A minibinder for ribosomal RNA large subunit methyltransferase H

The starting design is a helical minibinder of 70 residues: SLEAFERRFTPDQLETLAFVVYLLAEMAAGNEEPDDEHLREAVARMLADADDPEDAEGLLEYTRRYFRNR

Its target is ribosomal RNA large subunit methyltransferase H: MALKLKILTVGTPDRWAKSAVEHWRRRIEVFAEIELDFLRIHRKHKPSDVILKRMGDYPVALTITGEQLTSRDWAKFLERAKFENFSPVFIIGGADGLPRDVIEKCRRKISLAPITLQHEVALIVLMEQIFRGLSINAGTPYHRHSDDIGGK

In silico complex, binder last:
């Protein structure tokens, strides 16, 4: 079965982020099916209600206090998702973060960085990390060893 | 210190963040090489809390070093 991924984010990306998002989407799509869901939450709706309806069976909260992963940790997680046939849904909150009741229902909590990123930056960081993990699993040359500063 | 800042991250997280800083700085610079002001503005844009100057300086300095060694 093909690996299926979803990213659920509150808000829509700015013009600059759209081209970066499409760049990484195309690279990820070599290895996995990926769906991007950009939520617009009307003021009269509770954000957690909208998110809970869409978070699927394997929701992953992206929080500053979550587990910090190396690229090899990402590769292991994505390989496990493929082998165990589950479809992670990565959830990026808005300016106020993720609602507590959403976080409490997530199967996993991951930190993209121990600093607070703007949500569209978090999206691009997430997609790059996913692609690095997929590249490791495929044996392609994108990822370098973690002690290799040059990057390629 | 810069070392204390860097210890809070995995090396892979820092590499990704430096890449994004440079991407934003290149976009602001247009067809020119980004200068230090472009990098500072990119870091400021990346961080949701602009009142975090130690983190901003740490990321900026890491990015300078990362791309100087390319």
């Amino acid at each position: 079965m093909a690996l299926k991924l979803k990213i659920l984010t509150v808000g829509t990306p700015d013009r600059w982020a759209k081209s970066a998002v499409e760049h990484w989407r195309r690279r990820i799509e070599v290895f996995a099916e990926i769906e991007l869901d950009f939520l617009r939450i009307h003021r009269k709706h509770k954000p957690s209600d909208v998110i809970l309806k869409r978070m699927g069976d394997y929701p992953v909260a992206l929080t500053i206090t979550g587990e910090q992963l190396t690229s090899r940790d990402w590769a292991k997680f994505l390989e496990r998702a493929k082998f165990e046939n589950f479809s992670p849904v990565f959830i990026i909150g808005g300016a106020d973060g993720l609602p507590r009741d959403v976080i409490e229902k997530c199967r996993r909590k991951i930190s993209l960085a121990p600093i607070t990123l703007q949500h569209e930056v978090a999206l691009i960081v997430l997609m790059e990390q996913i692609f690095r993990g997929l590249s490791i699993n495929a044996g392609t040359p994108y990822h370098r060893h973690s002690d290799d500063i040059g990057g390629k | 210190s810069l070392e204390a800042f860097e210890r809070r991250f995995t090396p892979d997280q820092l590499e990704t963040l430096a890449f994004v800083v440079y991407l934003l700085a290149e976009m602001a610079a247009g067809n020119e090489e980004p200068d230090d002001e472009h990098l500072r503005e990119a870091v400021a844009r990346m961080l949701a809390d602009a009142d975090d100057p130690e983190d901003a300086e740490g990321l900026l300095e890491y990015t300078r070093r990362y791309f100087r060694n390319r």

All structures and binding outcomes here are computed, not measured.

The binder lays its second helix across the target. At one end, binder D12, Q13 and T16 form hydrogen bonds, and E15 makes a salt bridge with target R132. Farther along, hydrophobic side chains meet target L117, W24 and W16. Binder F9, L47 and D55 gather around target I115, in a loop whose backbone also bonds to binder M46 and A48.

1. Consider T to S at position 16, which is predicted to improve binding. Serine keeps the hydrogen bond to target E128, but only rests against target Q129 and no longer touches target V125. Binder L17 now reaches that valine, so removing a methyl group may let the second helix settle differently. This variant becomes the running best.

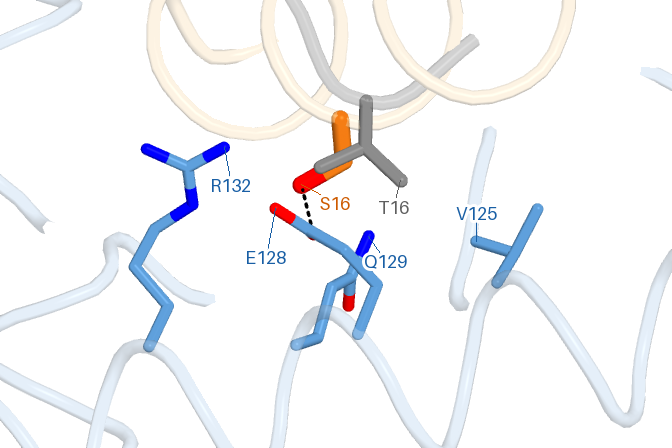
T to S at position 16, with the old side chain gray, the new one orange, and target V125, E128, Q129 and R132 blue. Dashes in these pictures mark polar contacts in a single prediction; the text goes by what most predictions agree on, which may be fewer bonds.

2. With D to N at position 12, Q to K at 13 and D to E at 51 applied, predicted binding is greatly reduced. The three positions lose their hydrogen bonds to target S71, to Q68, S111 and L112, and to T116, respectively. Lysine cannot accept hydrogen bonds as glutamine does, though no single edit can be blamed. The edits are dropped.

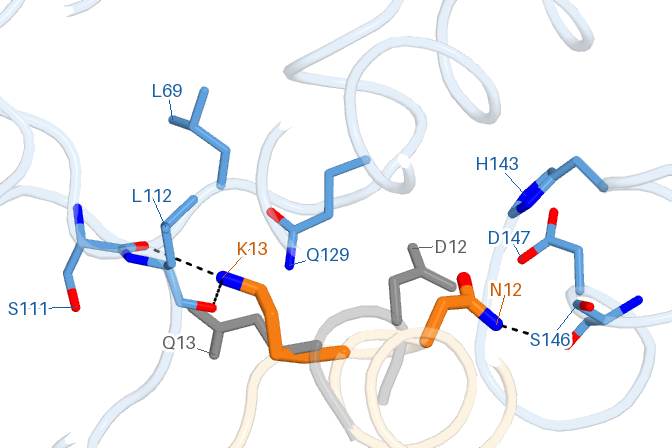
Q to K at position 13 and D to N at 12, with target L69, S111, L112, Q129 and H143.

3. Try A to L at position 48, D to Y at 55 and R to Y at 68, and modelled binding drops sharply. Loop residue 48 still holds target T116. In the fourth helix, residue 55 still meets target I115 and residue 68 remains off the interface. The contacts do not explain the loss, and the running best stands.

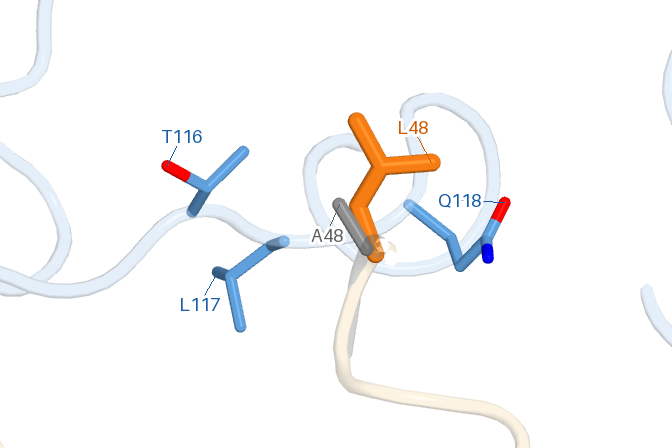
A to L at position 48, with target T116, L117 and Q118.

4. Binding is evaluated for F to L at position 9, E to D at 15 and M to R at 46, which together hurt it badly in the prediction. The smaller L9 loses target I115, as does binder L47, and the shorter D15 gives up the salt bridge to target R132. Binder R46 keeps its backbone bond to target Q118. Lost reach is a plausible cause, and nothing is kept.

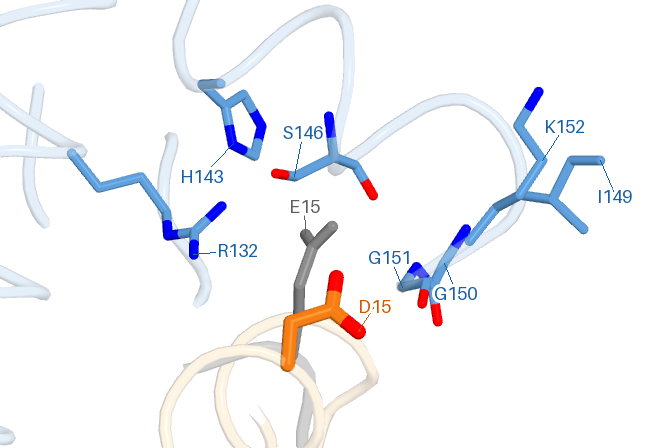
E to D at position 15, with target R132, H143, S146 and I149.

5. The predicted affinity of the variant with D to Q at position 12, L to F at 17 and L to Q at 47 comes out far behind the running best. No reliable placement emerges, so new contacts are unknown. Phenylalanine may crowd the space by target A113, L117 and V125, while the glutamines replace a hydrogen-bond partner of target S71 and a hydrophobic partner of target I115.

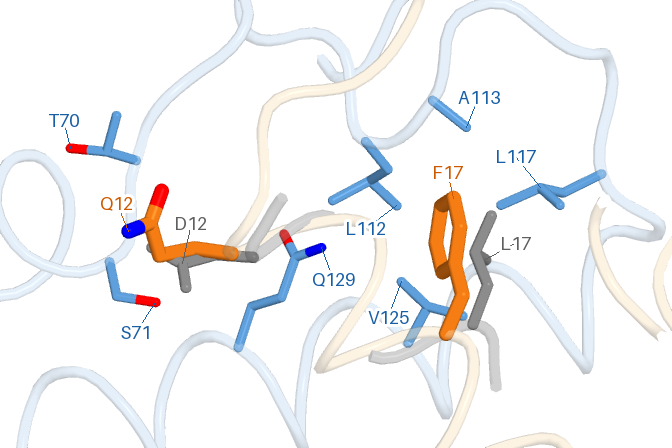
L to F at position 17 and D to Q at 12, with target T70, S71, A113, L117 and V125.

6. Consider F to Y at position 9, E to W at 15 and L to A at 23, which greatly worsen computed binding. Binder Y9 keeps target P114 but loses A113 and I115, perhaps because its hydroxyl suits that nonpolar patch poorly. Binder W15 touches target R132 without pairing its charge, and A23 loses already marginal contacts. The variant is set aside.

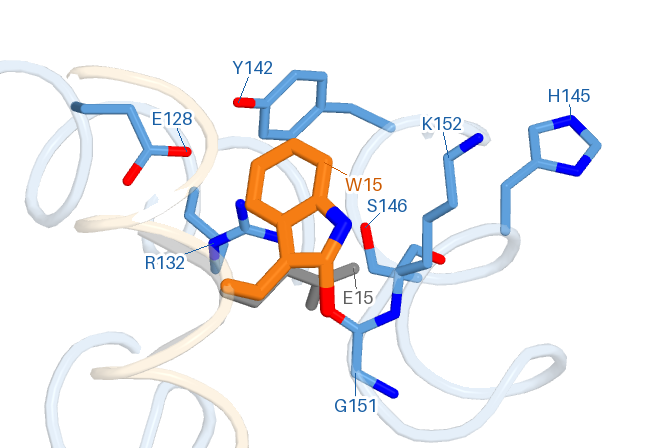
E to W at position 15, with target E128, R132, Y142 and H145.

7. With E to Y at position 15, L to I at 23 and D to L at 55 applied, binding is expected to be much weaker. The salt bridge to target R132 disappears, binder I23 has no stable partner, and L55 stays on target I115. Binder R8 also loses its bonds to target Q68 and P114, suggesting a disturbance beyond the edited sites. None carries forward.

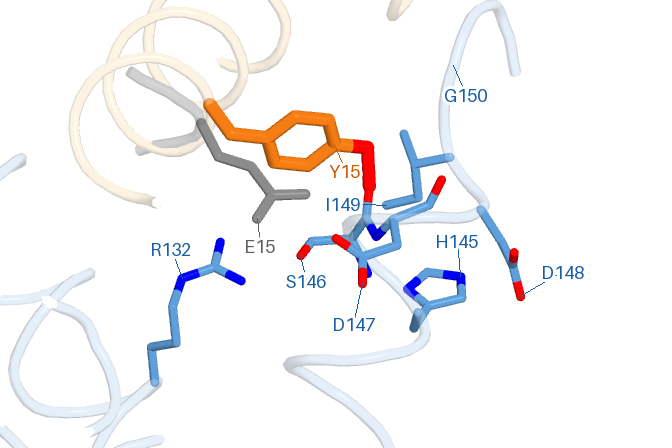
E to Y at position 15, with target R132, D147, D148 and I149.

8. Try L to K at position 17, R to E at 45 and L to I at 47, and predicted binding falls steeply. The binder cannot be placed with confidence. A charge facing target A113, L117 and V125 is probably costly, although the third-helix edits, at sites that touched target W16 and I115, may contribute. The running best is unchanged.

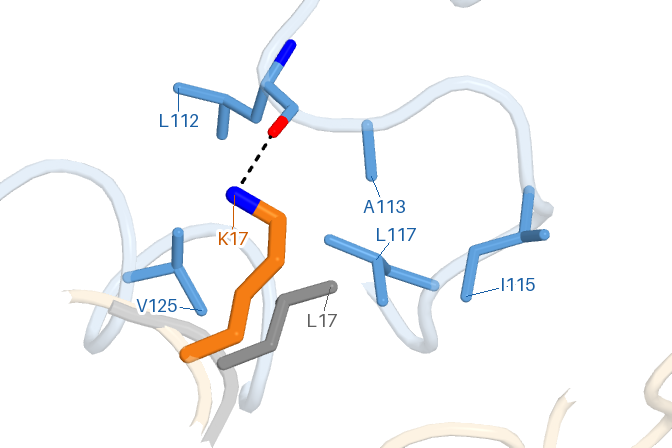
L to K at position 17, with target L112, A113, I115, L117 and V125.

9. Binding is computed for E to F at position 15 and M to D at 46, which hurt it severely. Binder F15 only grazes target R132, and L17 loses target V125. Binder D46 retains its contacts but sets a charge beside the nonpolar target V121. Either edit could be responsible, and both are discarded.

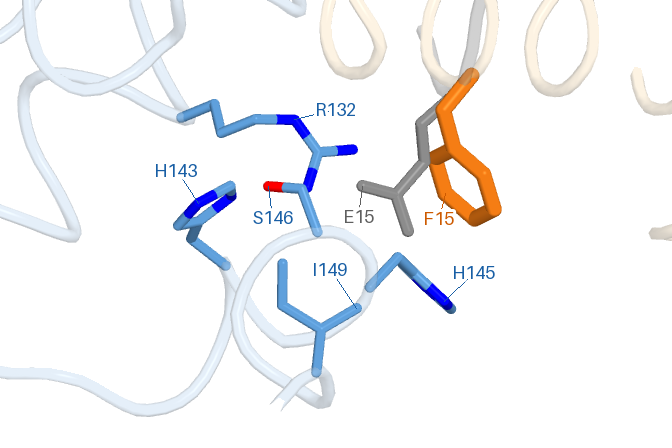
E to F at position 15, with target R132, H145, S146 and I149.

10. The predicted affinity of the variant with F to D at position 19 and D to T at 35 comes out ahead of the running best. Where phenylalanine lay against target R132 and H145, aspartate forms salt bridges with target R132 and R144, which may outweigh repulsion from target E128. Binder V20 and L23 also gain packing. Loop position 35 makes no lasting contact, so D19 is the likelier contributor, though it is not tested alone. Both edits are kept.

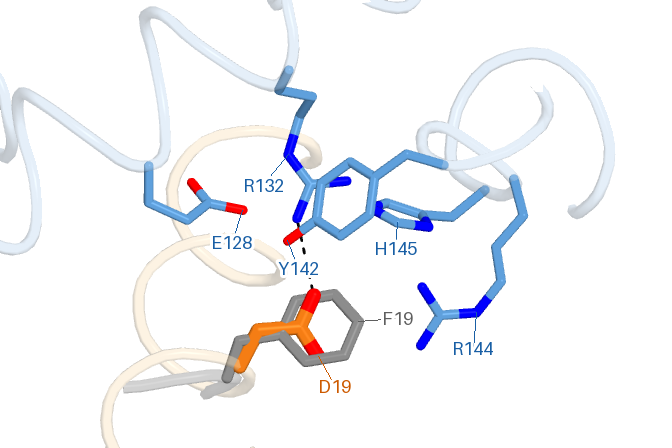
F to D at position 19, with target E128, R132, Y142, R144 and H145.

11. Consider E to P at position 33, which leaves predicted binding about the same. Neither residue engages the target, and this loop seems to tolerate proline's rigidity. The edit is not adopted.

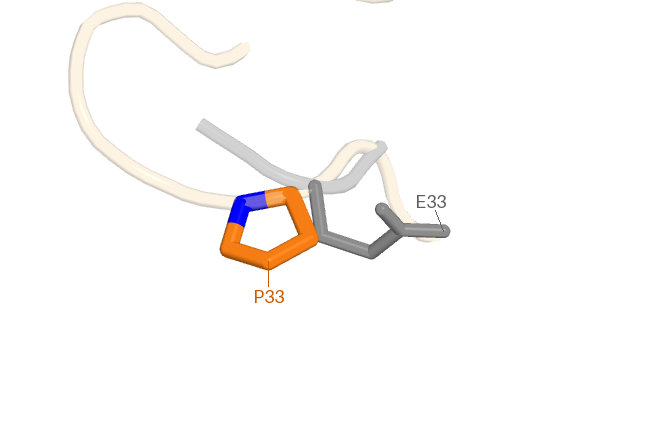
E to P at position 33, with no target residue near enough to draw.

12. With R to L at position 8 applied, modelled binding is maintained. This first-helix residue keeps its backbone bond to target Q68 and trades a hydrogen bond to target P114 for packing against it. The exchange appears even, and arginine stays.

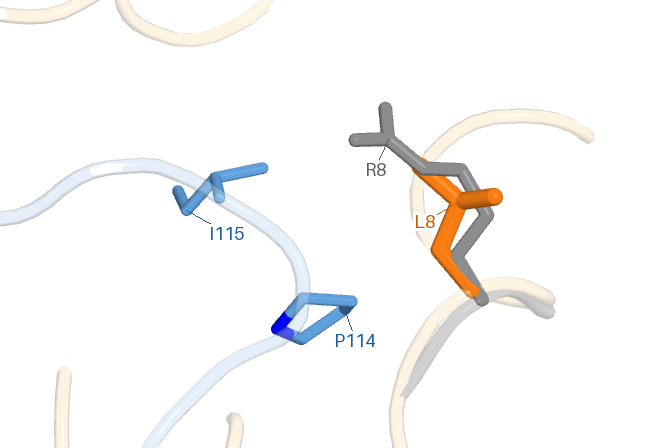
R to L at position 8, with target P114 and I115.

13. Try E to K at position 6, A to I at 42 and Y to F at 62, and computed binding rises. These sites, in the first, third and fourth helices, have no stable target contact before or after. A close approach between the negative charges of binder D12 and target D147 disappears, but it also did so in variant 11 without benefit. The contacts leave the gain unexplained. All three edits join the running best.

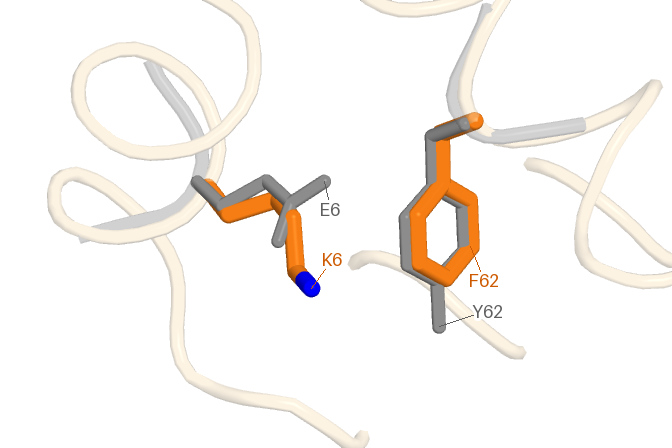
E to K at position 6 and Y to F at 62, with no target residue near enough to draw.

14. Binding is predicted for E to V at position 15, which neither helps nor hurts. By now the glutamate only brushes target R132, and valine rests on target S146. Earlier variants that altered this position broke a salt bridge and carried other edits. Here binder D19 pairs with the arginine, which may make E15 dispensable. The running best keeps glutamate.

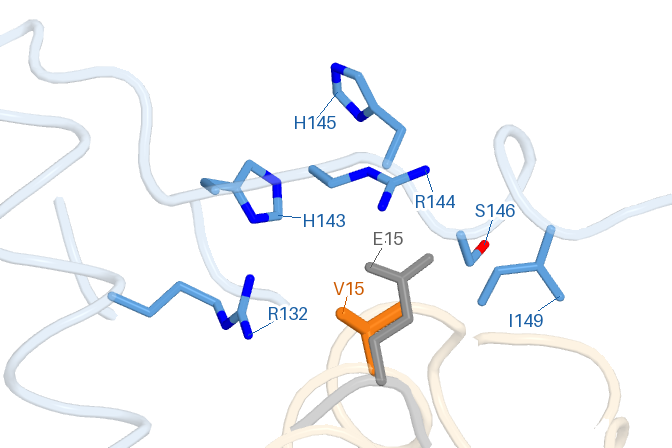
E to V at position 15, with target R132, H143, H145 and S146.

15. The computed affinity of the variant with D to E at position 12 and M to A at 27 comes out behind the running best. The longer E12 still touches target T70 and S71 but loses its hydrogen bonds to target S71 and S146, suggesting that geometry matters beyond charge. Alanine loses target S19 and A20, which may also cost something.

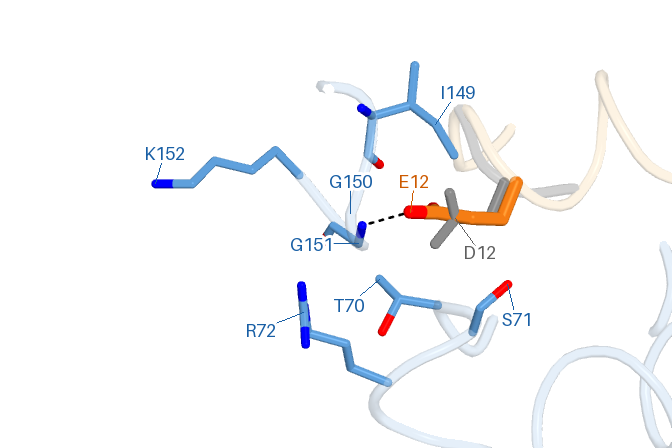
D to E at position 12, with target T70, S71 and R72.

16. Consider R to V at position 45, which is expected to leave binding about where it is. Both side chains lean on target W16 from the third helix, so this contact apparently needs no positive charge. The edit is not retained.

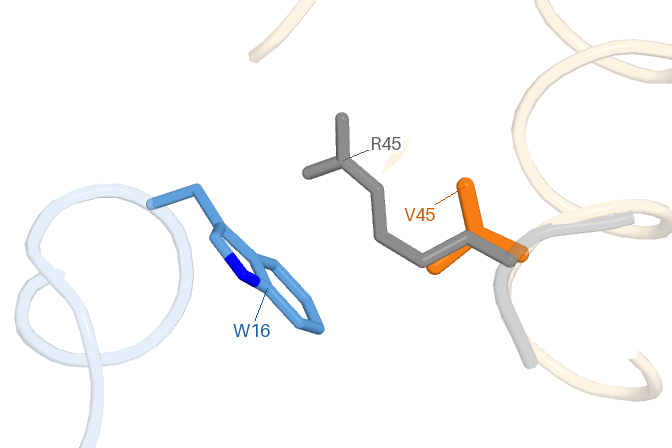
R to V at position 45, with target W16.

17. With T to I at position 10, D to N at 12 and D to Q at 49 applied, predicted binding is far weaker. Binder I10 and N12 let go of the target stretch from Q68 to S71, the binder shifts, and its R8 and Q13 lose hydrogen bonds too. Isoleucine lacks threonine's hydroxyl and asparagine lacks aspartate's charge, so this polar network plausibly unravels. Binder Q49 settles against target Q118, but the variant is dropped.

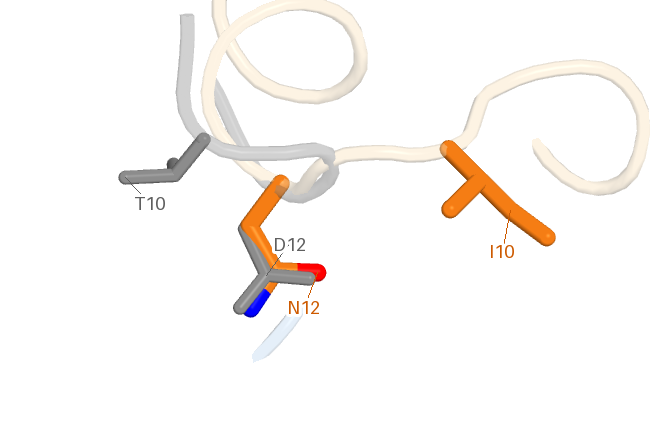
D to N at position 12 and T to I at 10, with the old binder laid onto the new pose and no target residue near enough to draw.

The best design is variant 13, which carries K6, S16, D19, T35, I42 and F62 and is predicted to bind far better than the start: SLEAFKRRFTPDQLESLADVVYLLAEMAAGNEEPTDEHLREIVARMLADADDPEDAEGLLEFTRRYFRNR

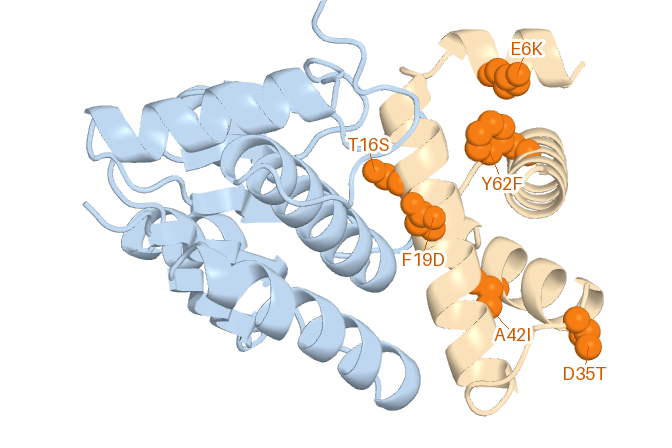
The final complex, with the target pale blue, the binder pale orange and side chains that differ from the start as orange spheres.

For this target, the predictions favor a polar anchor of binder T10, D12 and Q13 against target Q68 to S71, a small serine at binder position 16 beside target E128, and an acidic partner for target R132, finally supplied by binder D19. They also favor hydrophobic side chains: binder F9 and L47 around target I115, L17 on target L117 and V125, and M46 on target V121. Binder positions 8, 33 and 45 each tolerate the substitution tried, as does 15 with D19 present.

The predictions argue against replacing binder D12, even conservatively, putting bulk or charge at position 17, or leaving target R132 unpaired. These cautions come from combined edits, so each remains an inference.